The target is mRNA interferase: MRRGDLYLVNFEPSTPGEPARTRPAVILTNNIANETLPHLVVAPVTSNVSREYPFDVPLPAGSCGLTESSRVQLNYIRGLNRSRIGRYLGSLTTAQISELDGKLRVHLGLS

The starting antibody Fv, numbered sequentially along each chain: VH: QVQLVQSGAEVKKPGASVKVSCKASGYTFTDYTIHWVRQAPGQGLEWMGYINPKSGITKYNEKFKGKATMTSDTSASTAYMELSSLRSDDTAVYYCARSEYDGQAMDYWGQGTTVTVSS VL: DIVMTQSPSTLSASVGDRVTITCKASQSINWLLAWYQQKPGKAPKLLISDAKNLQSGVPSRFSGSGSGTEFTLTISSLQPDDFATYFCQQYNSLILTFGQGTKLEIK

Co-folded model of the target and the binder:
């Protein structure tokens, strides 16, 4: 699995206000860490477009193995064990990764 | 209360076509994927494909590609499956069922529609 | 396609028995497995999702276990209402597949 890949991810158990159940997520950790460490950092993906957070990354329907318009939720990035990573769905395009990187830098206060 | 109500039983001759409807109520139709599953007499369950009503994206089991056509009408909260060039081995009960996200478990099912193909 | 194989095909049991139905996948499906109950003339009913998650309104005597390639549905104390056919279904692939079914009969 590589940075920018989408997988189904098991978020259980969860606490209220956090992502729950099995849902799509984007791998955020660099590829060296992805190959060598037991834990990864992911961002969940939601199809609920009724509320938008400024640092969401839009994913059009039909892209990345998704059947409906979705958003990567950078406000819910989470570290989890690789055993929680399930089915491969697809991968972000270079343009989508560039947008993700820019929004992630701003959200995390990086320059 | 979530409900999927399917159209009534159909008796058809070989070579005909049939269009089965699946009307949803009690939830936001475009928030869930609609699957079609068939069950031949005395047999198990066989997944035929799905449609996402919001995007119109479909996925077919290769076995039914060209046989089944899945559509939806979001203004009527209704999914459809048309079977073409019917043969006697198309005789089965056809279920619609919904799921969250494409390819997940099917939490609510229609009552089934019996299609009988006989000469 | 991922082949789902259930065992046994038919199971005879008495009310009060603990019963176990097994489902084996031809390749890893992680935890992405559902169990359904179907009674004659009725639509299937979802019992368990994600291998272990009991659906709302399903009695607690039903439980699921397993991951990877082997999964188990357990009924801890069989009730008269539990005589039915049970199907597993994987959703690790975009092409969904069911097990062939296990018919649970009264002895």
């Amino acid at each position: 699995m590589r940075r920018g890949d989408l997988y189904l991810v098991n978020f259980e158990p969860s606490t209220p206000g956090e992502p729950a159940r099995t849902r799509p997520a984007v791998i955020l950790t660099n590829n060296i860490a992805n190959e060598t460490l037991p834990h990864l950092v992911v961002a969940p993906v939601t199809s609920n477009v009724s509320r938008e957070y400024p640092f969401d990354v839009p994913l059009p329907a039909g892209s990345c193995g998704l059947t409906e318009s979705s958003r990567v939720q950078l406000n819910y990035i989470r570290g989890l064990n690789r055993s929680r990573i399930g089915r491969y769905l697809g991968s972000l395009t270079t343009a989508q990764i560039s947008e993700l990187d820019g929004k992630l830098r701003v959200h995390l206060g990086l320059s | 209360q979530v409900q999927l109500v399917q159209s009534g039983a159909e008796v058809k001759k070989p070579g005909a076509s049939v269009k089965v409807s699946c009307k949803a109520s009690g939830y936001t139709f475009t928030d869930y994927t609609i699957h079609w599953v068939r069950q031949a007499p005395g047999q198990g369950l066989e997944w035929m494909g799905y449609i996402n009503p919001k995007s119109g994206i479909t996925k077919y089991n290769e076995k039914f590609k060209g046989k089944a056509t899945m559509t939806s009408d979001t203004s009527a909260s209704t999914a459809y499956m048309e079977l073409s060039s019917l043969r006697s081995d198309d005789t089965a009960v056809y279920y619609c069922a919904r799921s969250e996200y494409d390819g997940q478990a099917m939490d609510y099912w229609g009552q089934g529609t019996t299609v009988t193909v006989s000469s | 396609d991922i082949v789902m194989t259930q065992s046994p095909s038919t199971l005879s049991a008495s009310v009060g028995d603990r019963v176990t139905i097994t489902c084996k996948a031809s390749q890893s499906i992680n935890w992405l497995l559902a169990w359904y109950q179907q009674k004659p003339g009725k639509a299937p009913k979802l019992l368990i999702s994600d291998a272990k998650n009991l659906q709302s309104g399903v009695p607690s005597r039903f439980s699921g276990s397993g991951s990877g390639t082997e999964f188990t549905l357990t009924i801890s104390s069989l009730q008269p209402d539990d005589f039915a056919t049970y199907f597993c279904q994987q959703y690790n692939s975009l092409i969904l597949t069911f097990g062939q079914g296990t018919k649970l009969e009264i002895k």

All structures and binding effects here are computed predictions and should not be taken as experimental findings.

The starting design has no reliably modelled position on the target, so its contacts are unknown. Is the heavy-chain S55R/Y101F variant, in CDR-H2 and CDR-H3, predicted to bind more strongly?

Result: No, it is predicted to bind more weakly. Its position is also uncertain, so contacts cannot explain why. The starting design remains the parent.

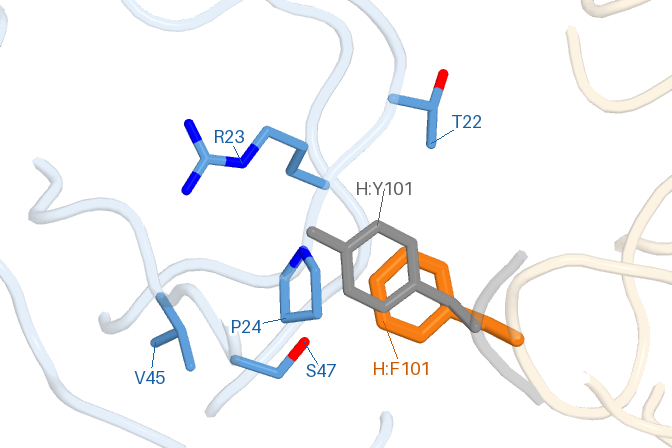
Heavy-chain Y101F near target T22, P24 and S47, with the old side chain gray, the new one orange and target residues blue. Dashes in these pictures mark polar contacts in a single prediction; a bond that most other predictions lack is treated as absent in the text.

Could you say whether light-chain W31Q/Y91W/N92Q, in CDR-L1 and CDR-L3, is a favourable change for binding?

Result: No, the prediction is unfavourable, and the parent stays. No dependable binding arrangement emerges to suggest a reason.

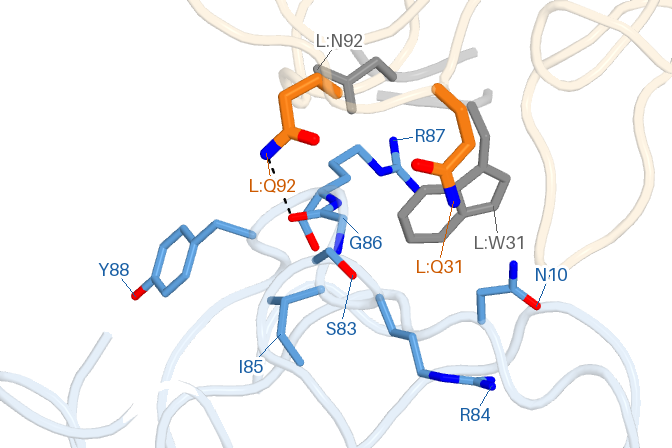
Light-chain W31Q/N92Q near target N10, R84, G86 and R87.

Is heavy-chain N52S/Y101V, which shrinks side chains in CDR-H2 and CDR-H3, an upgrade?

Result: Yes, a predicted upgrade, and it becomes the parent. The antibody now takes a defined position, with heavy-chain S52 hydrogen-bonding to target loop residue E68 and heavy-chain V101 resting against it. Less bulk may let the antibody settle around this loop.

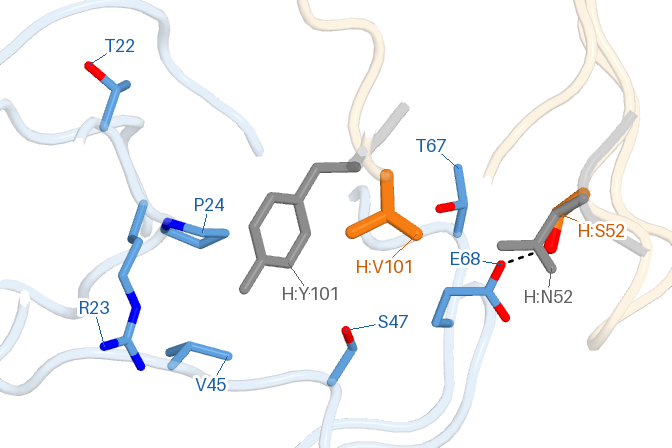
Heavy-chain N52S/Y101V near target S47, T67 and E68.

In CDR-H3, heavy-chain G103 grazes target R87, and heavy-chain Q104 hydrogen-bonds to the backbone of target T22. True or false: compared with the parent, heavy-chain G103T/Q104D changes binding very little.

Result: False; predicted binding improves, and both substitutions are kept. The threonine lies against target T22, and the aspartate forms a salt bridge with target R87. Together they probably outweigh the lost hydrogen bond.

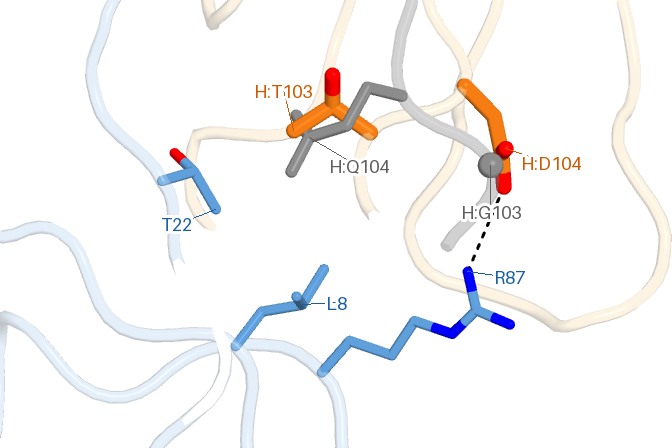
Heavy-chain G103T/Q104D near target L8, T22 and R87.

Heavy-chain T103 contacts target T22, while light-chain L94 in CDR-L3 only brushes target R87. Is the variant with heavy-chain T103G and light-chain L94R predicted to bind more strongly?

Result: No, it appears comparable, so the parent stays. The glycine loses its contact, but the arginine hydrogen-bonds to the backbone of target L89, and hydrogen bonds rearrange around target T67 and E68. Gains and losses may cancel.

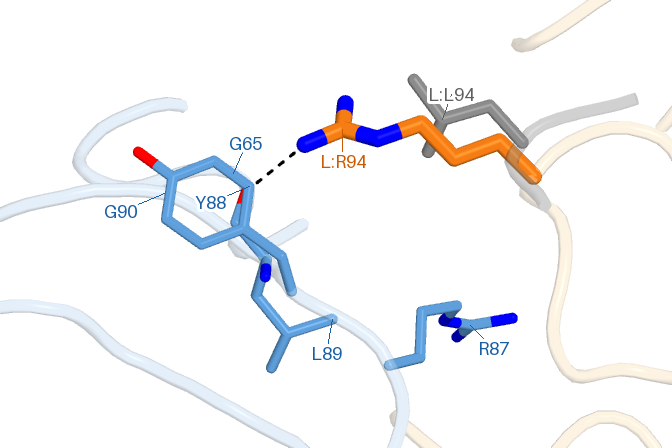
Light-chain L94R near target R87, Y88 and L89.

In CDR-H3, heavy-chain E100 has no lasting target contact, and heavy-chain V101 leans on target E68. Would heavy-chain E100M/V101D be a favourable change?

Result: No, it is predicted to be unfavourable and is dropped. Neither new residue holds a contact, and heavy-chain K54 also stops packing against target E68. The aspartate may be repelled by that glutamate.

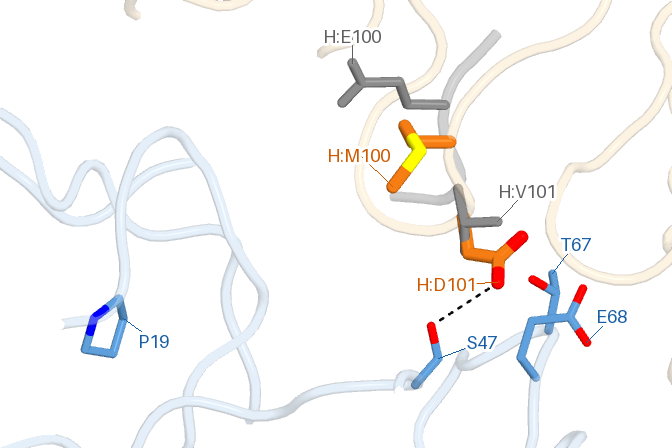
Heavy-chain E100M/V101D near target S47, T67 and E68.

Heavy-chain I57 in CDR-H2 sits against target A61 and T67, and light-chain D50 in CDR-L2 hydrogen-bonds to target T22. Is heavy-chain I57Y with light-chain D50L an upgrade?

Result: No, a predicted downgrade, so the parent stands. The new tyrosine meets target G62 and T67, and heavy-chain Y50 gains a hydrogen bond to the latter. However, leucine cannot keep the aspartate's bond, and light-chain W31 loses both its own bond to target T22 and its contact with target V9. These losses may dominate.

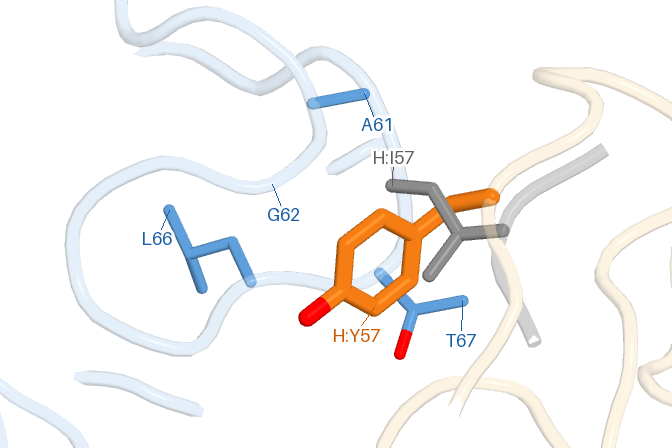
Heavy-chain I57Y near target A61, G62 and T67.

Heavy-chain S52 hydrogen-bonds to target E68, while light-chain S56 in CDR-L2 has no regular partner on the target. True or false: heavy-chain S52N with light-chain S56W changes binding very little.

Result: True in the prediction, and the parent is retained. The asparagine hydrogen-bonds to target T67 and E68, heavy-chain K54 gains a salt bridge to the latter, and the tryptophan stays unengaged. Extra contacts thus need not bring a net gain. Since asparagine is tolerated, heavy-chain Y101V may have mattered more in the earlier pair.

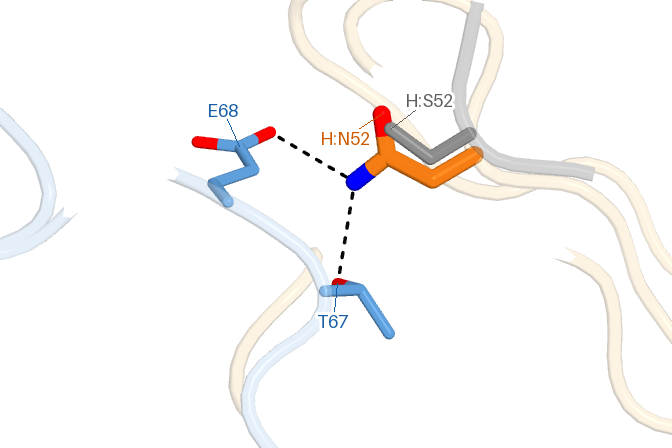
Heavy-chain S52N near target T67 and E68.

Light-chain W31 nestles against target V9, N10, R84, I85 and G86 and hydrogen-bonds to target T22. Light-chain N53 in CDR-L2 makes no persistent contact, and light-chain L94 skims target R87. Is light-chain W31M/N53H/L94Q predicted to bind more strongly?

Result: No, it is predicted to bind far more weakly and is discarded. The antibody can no longer be placed reliably. Losing tryptophan's broad ring and hydrogen-bond donor is a plausible cause, though that substitution is not tested alone.

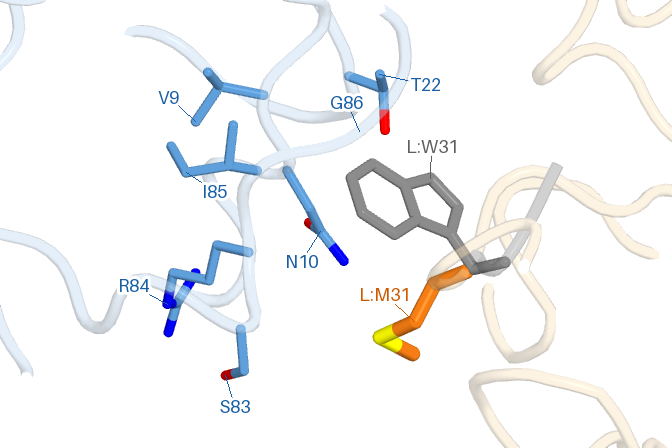
Light-chain W31M near target V9, N10, T22 and R84 to G86.

Light-chain I29 in CDR-L1 and L96 in CDR-L3 lack stable target contacts, and light-chain L94 just reaches target R87. Could you say whether light-chain I29V/L94V/L96V is favourable?

Result: Yes, it is predicted to be favourable and becomes the parent. The valines add no contacts themselves, but light-chain W31 now meets target L8, and light-chain N92 rests on target R87 and hydrogen-bonds to its backbone. Smaller side chains may let these neighbours seat more closely.

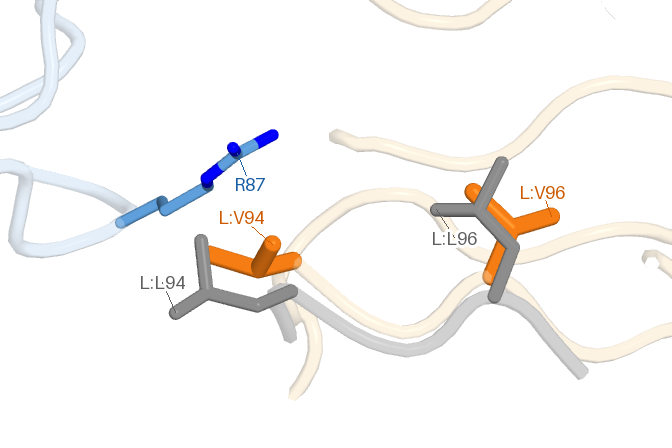
Light-chain L94V/L96V near target R87.

Heavy-chain S52 and S55 hydrogen-bond to target E68 and the target T67 backbone, respectively. Light-chain D50 and N92 do likewise with target T22 and the target R87 backbone. Is heavy-chain S52D/S55K with light-chain D50Q/N92D an upgrade?

Result: No, a large predicted downgrade, and the parent stays. No trustworthy arrangement remains. Disturbing these hydrogen bonds together, while placing an acid beside target E68, may be more than the interface can absorb.

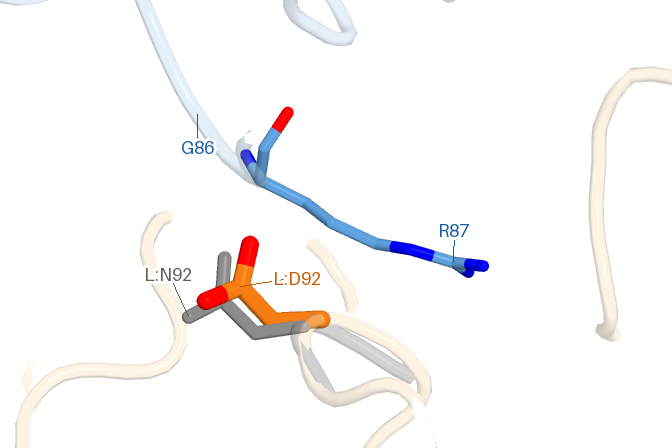
Light-chain N92D near target G86 and R87, with the variant laid onto the parent's pose.

The same heavy-chain serines bond to target E68 and T67, and light-chain N92 to target R87. True or false: heavy-chain S52T/S55T with light-chain N92W changes binding very little.

Result: False; predicted binding deteriorates sharply, and the variant is dropped. Its placement becomes uncertain. Threonine keeps the hydroxyl, so crowding by the added methyl groups or the bulky tryptophan is a possible cause.

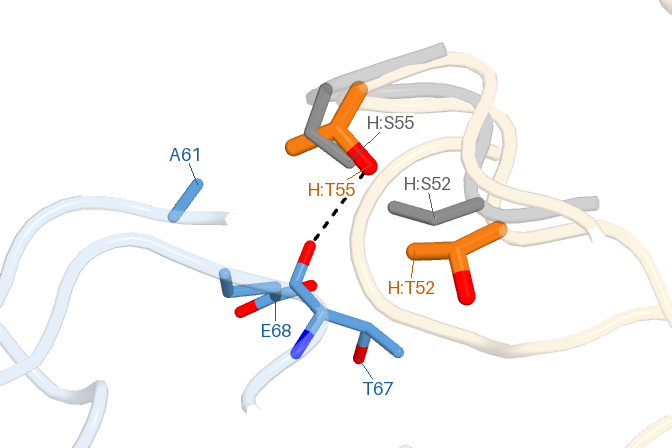
Heavy-chain S52T/S55T near target A61, T67 and E68.

Heavy-chain Y50 in CDR-H2 presses on target T67, and light-chain D50 hydrogen-bonds to target T22. Is heavy-chain Y50H with light-chain D50Y predicted to bind more strongly?

Result: No, weaker binding is expected, so neither is kept. The histidine hardly reaches target T67, and the new tyrosine touches target T22 without the hydrogen bond. Heavy-chain T103 loses contact with target T22, and light-chain W31 with target L8, suggesting a looser fit.

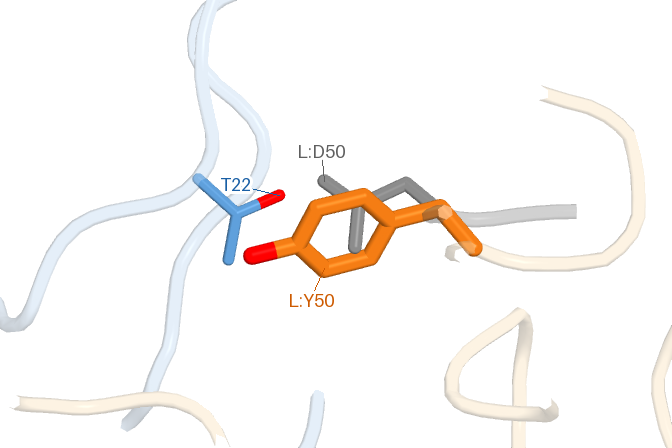
Light-chain D50Y near target T22.

Heavy-chain I34 in CDR-H1, heavy-chain E100 and A105 in CDR-H3, and light-chain I95 in CDR-L3 all lack sustained target contacts. Would heavy-chain I34M/E100D/A105E with light-chain I95P be favourable?

Result: Yes, the prediction is favourable, and all are carried forward. The new residues make no sustained contacts either, so contacts do not explain the gain. Loop shape or overall charge might contribute.

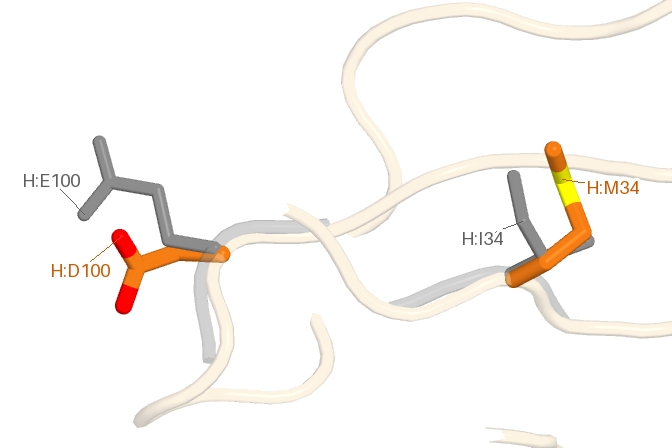
Heavy-chain I34M/E100D, with no target residue close enough to be drawn.

Light-chain N30 in CDR-L1 lies against target G86, and light-chain D50 hydrogen-bonds to target T22. Is light-chain N30F/D50H an upgrade?

Result: No, a predicted downgrade, leaving the parent in place. The phenylalanine still contacts target G86, but the histidine only grazes target T22. That lost hydrogen bond may outweigh a new salt bridge from heavy-chain D102 to target R21 and a new bond from the light-chain N92 backbone to target R87.

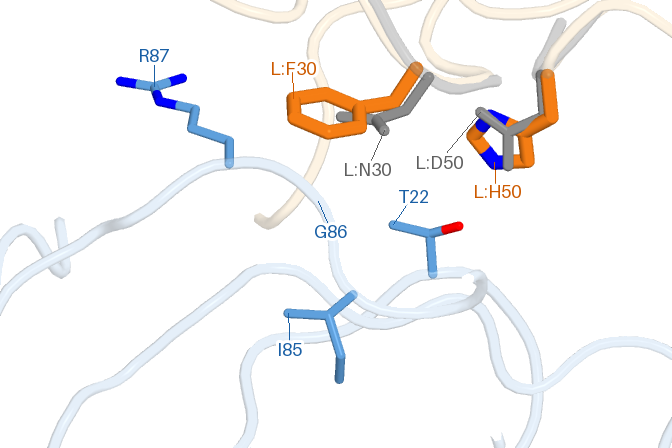
Light-chain N30F/D50H near target T22, G86 and R87.

Which design comes out best overall?

It carries heavy-chain I34M/N52S/E100D/Y101V/G103T/Q104D/A105E and light-chain I29V/L94V/I95P/L96V. It is predicted to bind far better than the starting design, through a confidently modelled interface.

Its sequence: VH: QVQLVQSGAEVKKPGASVKVSCKASGYTFTDYTMHWVRQAPGQGLEWMGYISPKSGITKYNEKFKGKATMTSDTSASTAYMELSSLRSDDTAVYYCARSDVDTDEMDYWGQGTTVTVSS VL: DIVMTQSPSTLSASVGDRVTITCKASQSVNWLLAWYQQKPGKAPKLLISDAKNLQSGVPSRFSGSGSGTEFTLTISSLQPDDFATYFCQQYNSVPVTFGQGTKLEIK

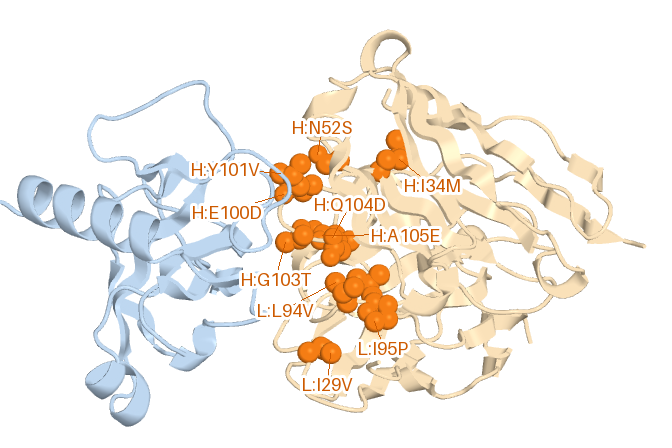
The whole final complex, with the target pale blue, the antibody pale orange and side chains that differ from the start as orange spheres.

What does this target want from a binder?

Around target T67 and E68, the predictions favour compact hydrogen-bonding residues: serine or asparagine at heavy-chain 52 and serine at heavy-chain 55. Heavy-chain Y50, K54, I57 and the small, nonpolar V101 supply the packing. Further along CDR-H3, heavy-chain D102 meets target P24, heavy-chain T103 meets target T22, and the acidic heavy-chain D104 pairs with target R87.

They also favour a broad aromatic ring with a hydrogen-bond donor at light-chain W31, spanning target V9, N10, T22 and R84 to G86, and a short acceptor at light-chain D50 for target T22. Light-chain N30 and L32 rest on target G86 and L8, and the light-chain Y91 backbone bonds to target R87. Supporting residues, such as the light-chain valines, may help with little contact of their own.

The predictions disfavour variants that replace light-chain W31, D50 or N92, enlarge heavy-chain S55, or put an acid beside target E68. Because every variant combines substitutions, these preferences for individual positions remain inferences.